# Mutational analysis of a minibinder against a MoaF-like protein

The target is a MoaF-like domain-containing protein from Hyphomicrobiales: MAAANGTPTSLVGKTFDCAFGPFVPRLTVLSLTELRVQATIGATEVDEVVQSDLTGVRPGLFIMSWTEQSGNFIVQVQDHENKVVHNYARLADGQLFCAQGAIQSVPAA

The starting design is a minibinder of 86 residues: SKKEEIIRLADEMKEAFRNRQNYTEAELRKIIREKLDRVLELAKDNPKVRADAEAALAFVKEPNYDSFVAYAYLLVYFIKRDAKAS

In silico complex, binder last:
Amino acid sequence: MAAANGTPTSLVGKTFDCAFGPFVPRLTVLSLTELRVQATIGATEVDEVVQSDLTGVRPGLFIMSWTEQSGNFIVQVQDHENKVVHNYARLADGQLFCAQGAIQSVPAA
Amino acid sequence: SKKEEIIRLADEMKEAFRNRQNYTEAELRKIIREKLDRVLELAKDNPKVRADAEAALAFVKEPNYDSFVAYAYLLVYFIKRDAKAS
Repeated sequence: MAAANGTPTSLVGKTFDCAFGPFVPRLTVLSLTELRVQATIGATEVDEVVQSDLTGVRPGLFIMSWTEQSGNFIVQVQDHENKVVHNYARLADGQLFCAQGAIQSVPAA
Repeated sequence: SKKEEIIRLADEMKEAFRNRQNYTEAELRKIIREKLDRVLELAKDNPKVRADAEAALAFVKEPNYDSFVAYAYLLVYFIKRDAKAS
């Protein structure tokens, strides 16, 4: 049953805000392999299109990963049913951090 | 010298985060807040460092401890980067 494994194509064309307290990056799934990442944190502004990997675990639960131009490697476990995202970031200095946040779809403009 | 002191404060905060098991949550938040306040005093003419420090102070107030640690640590890294670039 193909639909039971989750459907990565269901995310294509959609935009999500991932809220980790006052830091709220915005993700737009451009295709199965391209992701636009928009964020502002401190003096740093990010707006880039990255190559992403997207895996469906089950309906509404996805794993998404990408590397940003800074060299930071990001893995997110996105639970769209419960609106929770787990974010793992390996920074360029080798440190690994995790945070839990809220994920919400953003209506199309 | 202000630049050097900001870099030293950033390194001290990084070390505090790396040894966070030695502090209660309240103790770590206080340590980081005090050092960030000092960074702001030193960086009044450095808008990038100020923006990084103010954002880090917002995370000092973040109720979720893991989010506080993760994003304040990231911003401390940016404070050092931006201080060195100035």

The site spans strands and loops of the target. Helix 4 of the binder sets V69 and A70 against target F97, Y73 against target L91, Q95 and F97, and Y71 against target F20, F23 and I41. Further along, binder L75 meets target I41, while binder F78 and R81 reach target T44. Helix 3 places F59 on target P22 and F23, and gathers K48, A51 and D52 around target A43.

All structures and effects on binding described here are computed, and none is measured. Each candidate is made from the best design so far.

## 1. Positions 55 and 71

Mutating A to T at position 55 and Y to L at position 71 weakens predicted binding. In helix 3, A55 only grazes target G42, whereas Y71 in helix 4 lies against target F20, F23 and I41. The candidate cannot be placed reliably. Losing the aromatic ring is a plausible cause, though neither mutation is isolated.

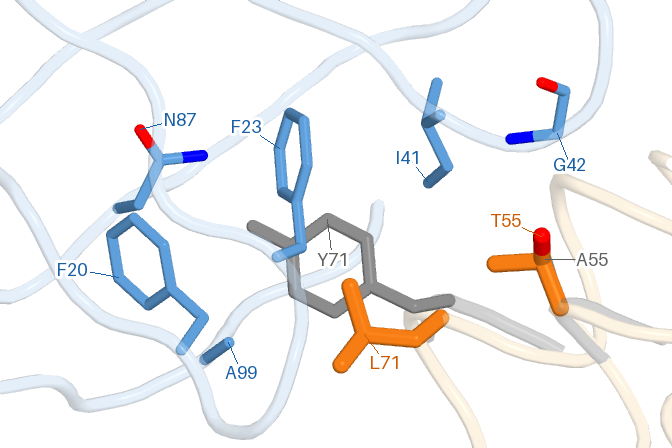
Y to L at position 71 and A to T at position 55, overlaid on the earlier pose near target F20, F23, I41 and G42, with old side chains gray, new ones orange and target residues blue. Each close-up shows one of several predicted models, with close polar atoms joined by dashes; the text counts only contacts that most of the models share.

## 2. Positions 59 and 82

With F to V at position 59 and D to P at position 82, the candidate ranks worse. Its binding mode is uncertain. Valine may be too short to cover target P22 and F23 as F59 does, and proline may disturb helix 4 where D82 skims target A43.

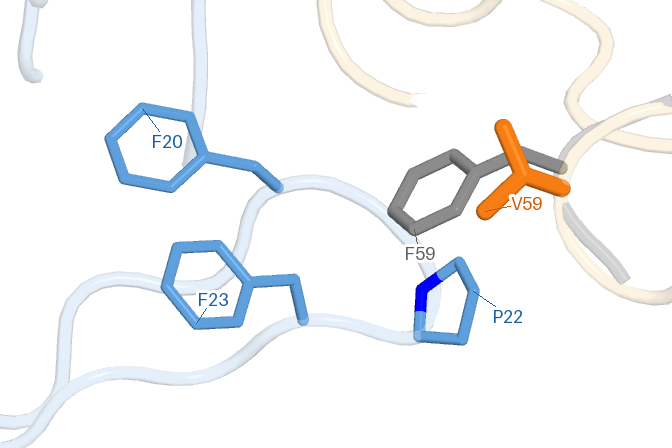
F to V at position 59, overlaid on the earlier pose beside target P22 and F23.

## 3. Positions 62 and 78

Computed binding goes down with E to D at position 62 and F to L at position 78. Beforehand, the binder's loop residue E62 brushes target G21 and P22, and F78 rests on target T44. Both side chains shrink, possibly costing contact, but no dependable model shows this.

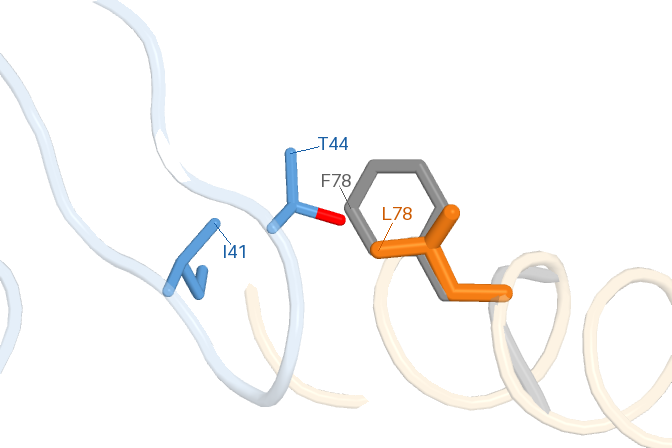
F to L at position 78, overlaid on the earlier pose near target I41 and T44.

## 4. Positions 52, 67 and 73

The combination of D to L at position 52, S to W at position 67 and Y to H at position 73 is inferior by the score. No clear pose emerges. Leucine's side chain cannot reproduce the hydrogen bond from D52 to the backbone of target A43. Tryptophan may crowd target A99 and Q100, and histidine offers less surface to target L91, Q95 and F97.

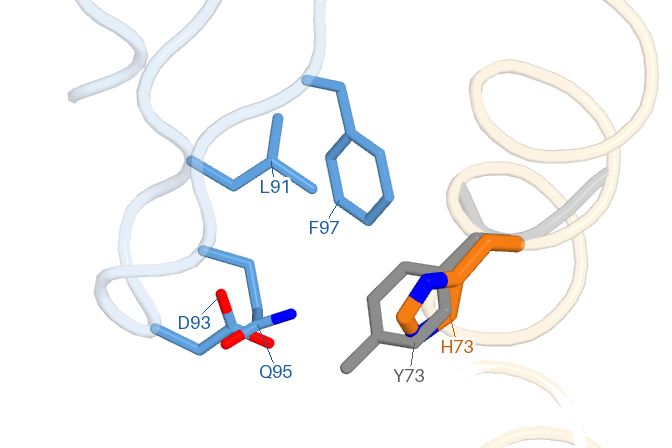
Y to H at position 73, overlaid on the earlier pose among target L91, D93, Q95 and F97.

## 5. Positions 51 and 70

Changing A to W at position 51 and A to I at position 70 is predicted to be harmful. These alanines, in helices 3 and 4, fit against target A43 and F97 respectively. Larger side chains may hold the helices away, although the new complex is too uncertain to confirm it.

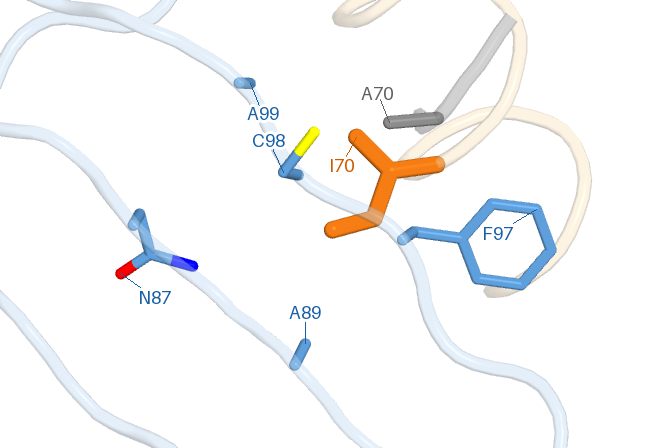
A to I at position 70, with target F97, C98 and A99.

## 6. Positions 59, 73 and 75

A candidate carrying F to I at position 59, Y to S at position 73 and L to W at position 75 ranks worse. It gives up the rings that cover target P22 and F23 and target L91, Q95 and F97, and adds bulk where leucine meets target I41. Its placement is unresolved, and any of these changes could contribute.

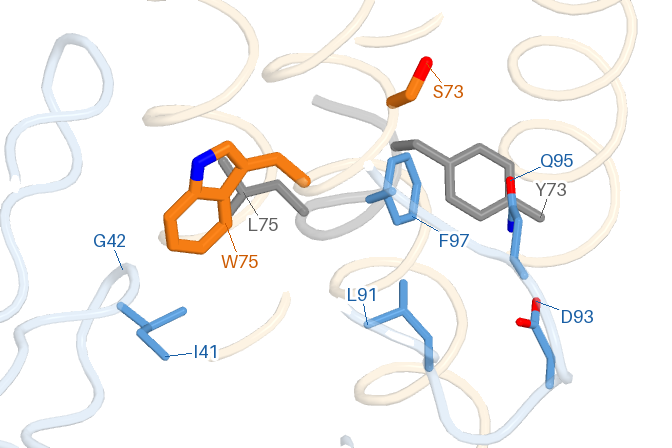
Y to S at position 73 and L to W at position 75, with target I41, L91, Q95 and F97.

## 7. Positions 71 and 75

Predicted binding is weaker with Y to L at position 71 and L to W at position 75. Both original residues contact target I41 from helix 4. The new contacts cannot be assigned, but a ring at position 75 apparently does not make up for one removed beside target F20 and F23.

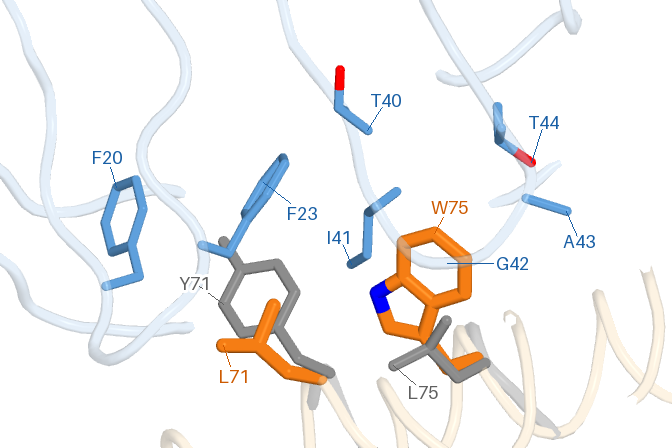
Y to L at position 71 and L to W at position 75, overlaid on the earlier pose near target F20, F23 and I41.

## 8. Positions 62 and 70

Pairing E to N at position 62 with A to I at position 70 lowers computed binding. The binder's loop loses a charge near target G21 and P22, and no trustworthy pose results. Isoleucine at position 70 also appears in candidate 5, suggesting limited room against target F97.

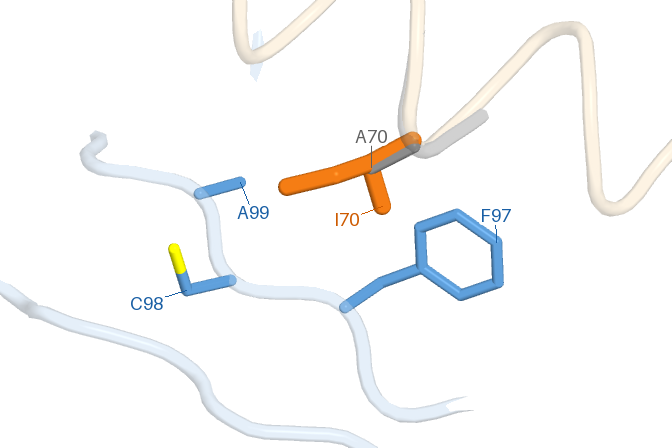
A to I at position 70, overlaid on the earlier pose beside target F97, C98 and A99.

## 9. Positions 62, 77 and 82

With E to D at position 62, Y to R at position 77 and D to F at position 82, the candidate ranks far better. In helix 4, Y77 has no consistent partner, whereas R77 lies against target D93 and forms a salt bridge with it. Binder D62 still only grazes target G21 and P22, F82 skims target A43 and T44, and R81 loses its hydrogen bond to target T44.

The new charge pair is the likeliest explanation, though it is not tested alone. All three mutations are carried forward, in a design where binder Y73 also hydrogen-bonds to target D93.

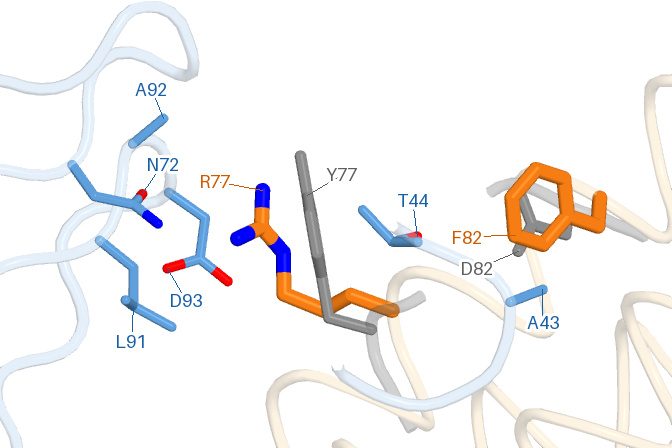
Y to R at position 77 and D to F at position 82, with target A43, T44 and D93.

## 10. Positions 18, 70 and 74

Mutating R to I at position 18, A to G at position 70 and L to F at position 74 weakens predicted binding relative to candidate 9. Position 18, in helix 1, remains marginal to target Q95. In helix 4, F74 settles on target I41 and D66 on target C98, but Y71 loses target I41 and G70 scarcely reaches target F97. The new packing may merely displace the old, and glycine may loosen the helix.

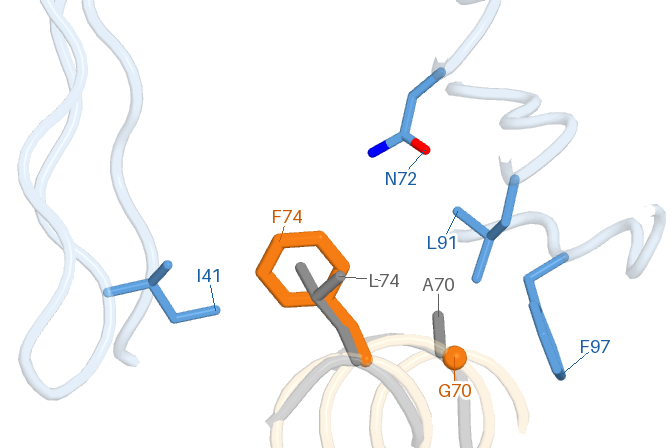
L to F at position 74 and A to G at position 70, with target I41, N72, L91 and F97.

## 11. Positions 18 and 82

The candidate with R to E at position 18 and F to L at position 82 is inferior by the score. Both positions lose their faint contacts. Although binder R77 gains a hydrogen bond to target Q95, V69 leaves target F97, and Y73 loses its packing against target L91 and its hydrogen bond to target D93. Glutamate may be poorly suited to the neighbourhood of that aspartate.

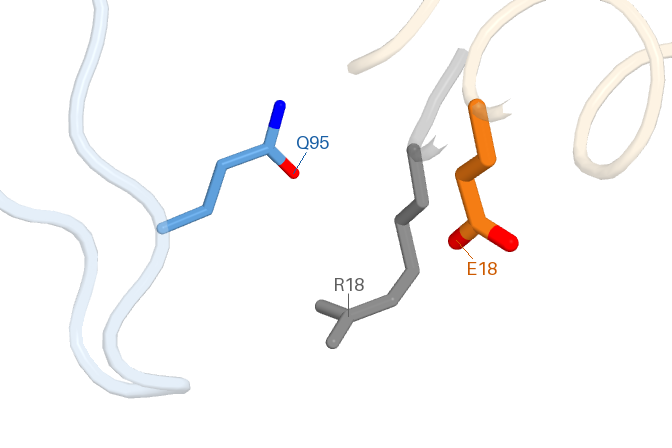
R to E at position 18, with target Q95.

## 12. Positions 69, 71 and 78

Together, V to P at position 69, Y to F at position 71 and F to G at position 78 are predicted to be harmless, ranking about level with the best design so far. P69 retains target F97, and F71 keeps the tyrosine's partners while adding target A99, so the hydroxyl appears dispensable. G78 loses target T44, perhaps offset by new packing of binder R20, A51 and F82 against target F97, G42 and A43 respectively. These mutations are not kept.

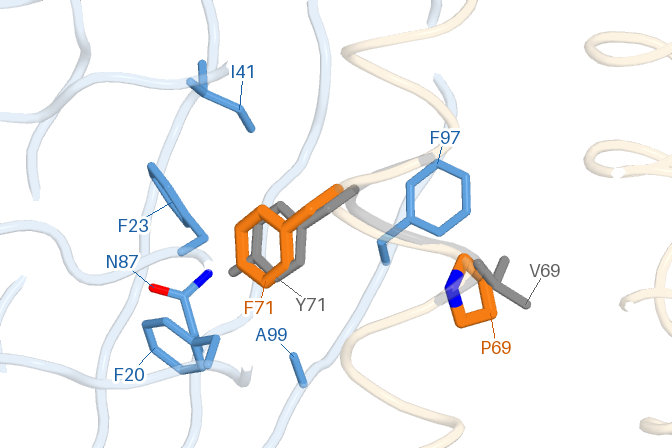
Y to F at position 71 and V to P at position 69, with target F20, F23, I41, F97 and A99.

## 13. Positions 18, 48 and 73

Computed binding goes down sharply with R to F at position 18, K to V at position 48 and Y to I at position 73. The complex is no longer modelled with confidence. Isoleucine cannot supply the hydrogen bond from Y73 to target D93, valine may fall short of target A43, and helix 1 loses a positive charge near target Q95.

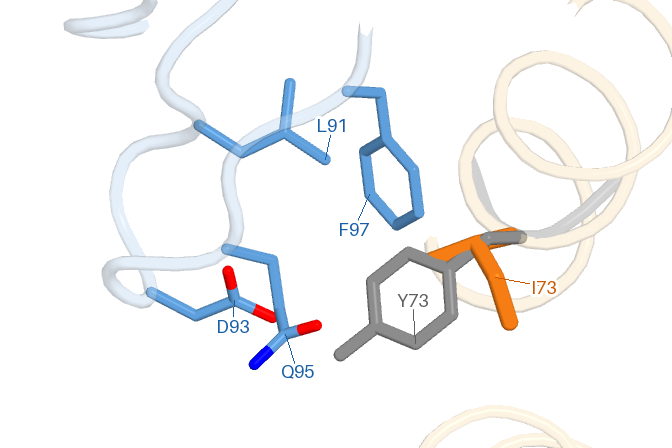
Y to I at position 73, overlaid on the earlier pose among target L91, D93, Q95 and F97.

## 14. Positions 71, 73 and 75

A candidate with Y to W at position 71, Y to H at position 73 and L to V at position 75 ranks far worse. V75 keeps target I41, but W71 trades it for target A99, and H73 loses target L91 and the hydrogen bond to target D93. Binder V69 and R77 also stop packing against target F97 and D93. Gains at binder A51, F59 and L74 seemingly cannot repay these losses along helix 4.

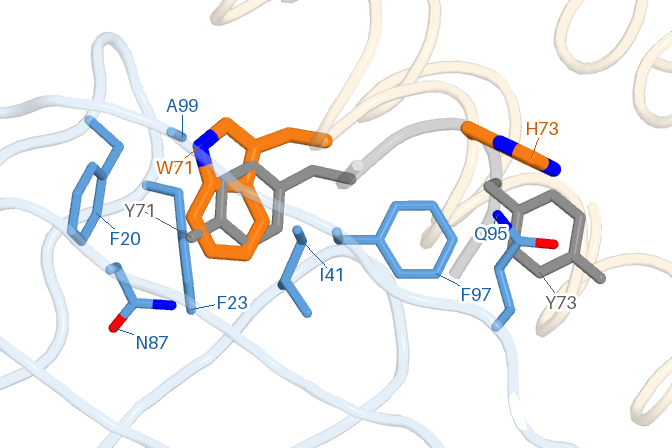
Y to W at position 71 and Y to H at position 73, with target F20, F23, I41, Q95 and F97.

## 15. Positions 55, 66 and 70

Predicted binding is much weaker after A to S at position 55, D to F at position 66 and A to V at position 70. S55 brushes target I41 as well as G42, F66 keeps a light contact with target C98 but not A99, and V70 still meets target F97. These small shifts do not explain so large a decline.

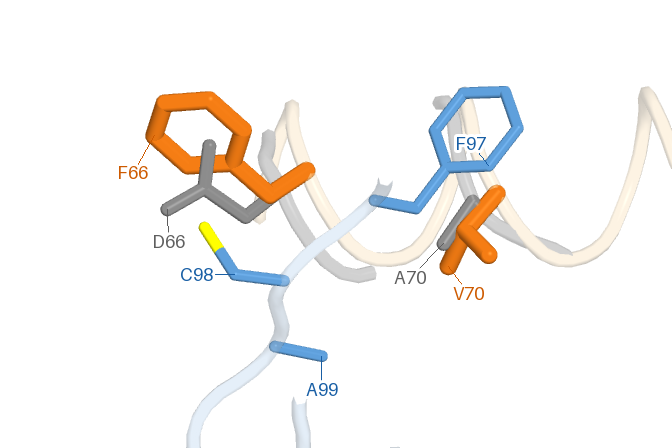
A to V at position 70 and D to F at position 66, with target F97, C98 and A99.

## 16. Positions 20 and 51

Changing R to L at position 20 and A to I at position 51 is predicted to be very harmful. Helix 1 loses the slight contact of R20 with target Q95 and F97. Binder I51 reaches target G42 as well as A43, yet R77 no longer packs against target D93. Extra bulk on helix 3 may shift the binder, or the lost arginine may matter in itself.

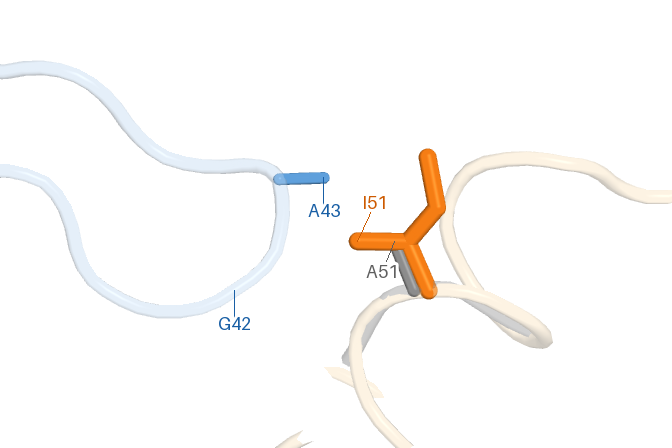
A to I at position 51, with target G42 and A43.

## 17. Positions 52, 59 and 73

The combination of D to S at position 52, F to G at position 59 and Y to M at position 73 is far inferior by the score. It removes the carboxylate that bonds to target A43, the ring on target P22 and F23, and the hydroxyl that bonds to target D93. The resulting pose is unreliable, and these losses cannot be weighed separately.

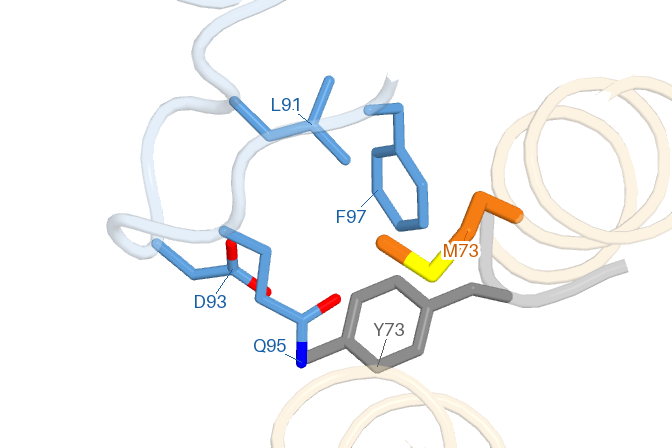
Y to M at position 73, with target L91, D93, Q95 and F97.

## 18. Positions 20 and 52

With R to E at position 20 and D to L at position 52, computed binding falls steeply. A charge is reversed near target Q95 and F97, and the side chain that bonds to the backbone of target A43 becomes nonpolar. Either could matter, and no credible pose is available to distinguish them.

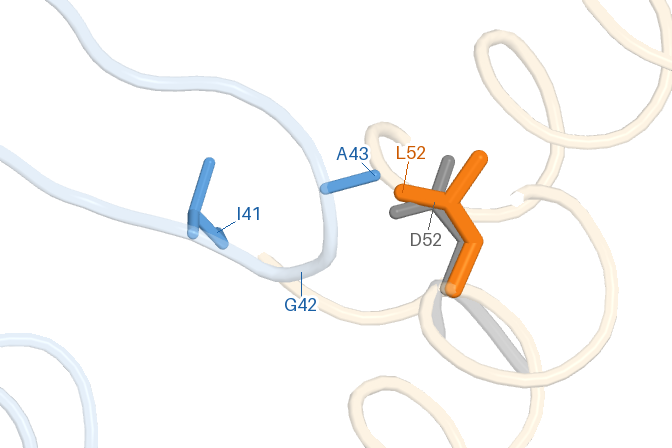
D to L at position 52, overlaid on the earlier pose beside target I41, G42 and A43.

## 19. Positions 67 and 78

Mutating S to T at position 67 and F to Y at position 78 strengthens predicted binding. In helix 4, T67 adds target G21 to its light contacts with target F20, A99 and Q100, while Y78 rests on target T44 as phenylalanine does. The added methyl and hydroxyl groups may refine the fit, but the contacts give no clear cause. Both mutations are kept.

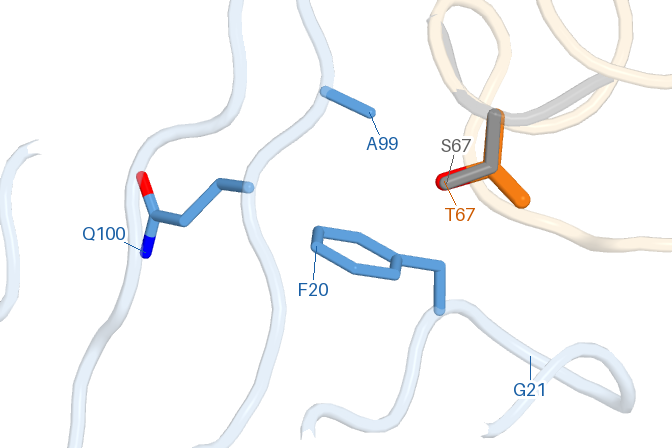
S to T at position 67, with target F20, G21, A99 and Q100.

## The final design

Candidate 19 is the best overall and ranks far better than the start: SKKEEIIRLADEMKEAFRNRQNYTEAELRKIIREKLDRVLELAKDNPKVRADAEAALAFVKDPNYDTFVAYAYLLVRYIKRFAKAS

It carries E to D at position 62, S to T at position 67, Y to R at position 77, F to Y at position 78 and D to F at position 82. In its confidently predicted interface, target D93 forms salt bridges with binder R18 and R77 and a hydrogen bond with binder Y73.

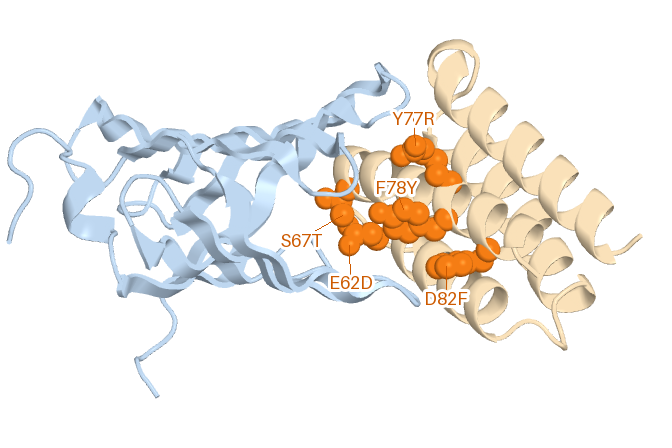
The final complex, with the target pale blue, the binder pale orange and side chains that differ from the start as orange spheres.

## What this target wants from a binder

The predictions favor a hydrophobic helical face with specific polar partners. Because every candidate combines mutations, preferences at single positions remain inferences. Around target D93, they favor arginine at binder positions 77 and 18, and tyrosine at position 73, whose ring also covers target L91, Q95 and F97. Every candidate that replaces this tyrosine ranks worse.

Target F20, P22, F23 and I41 appear best served by phenylalanine at binder position 59, tyrosine or phenylalanine at 71, and leucine at 75. Aspartate at binder position 52 supplies the hydrogen bond to the backbone of target A43. Threonine at 67 and tyrosine at 78 are favored as a pair.

The predictions also favor alanine at binder positions 51 and 70, where the helices approach target A43 and F97. They argue against adding bulk there, removing the rings at 59, 71 or 73, or replacing the arginines at 18 and 20. Additional hydrophobic contact is not expected to help when it comes at the expense of the interactions around target D93.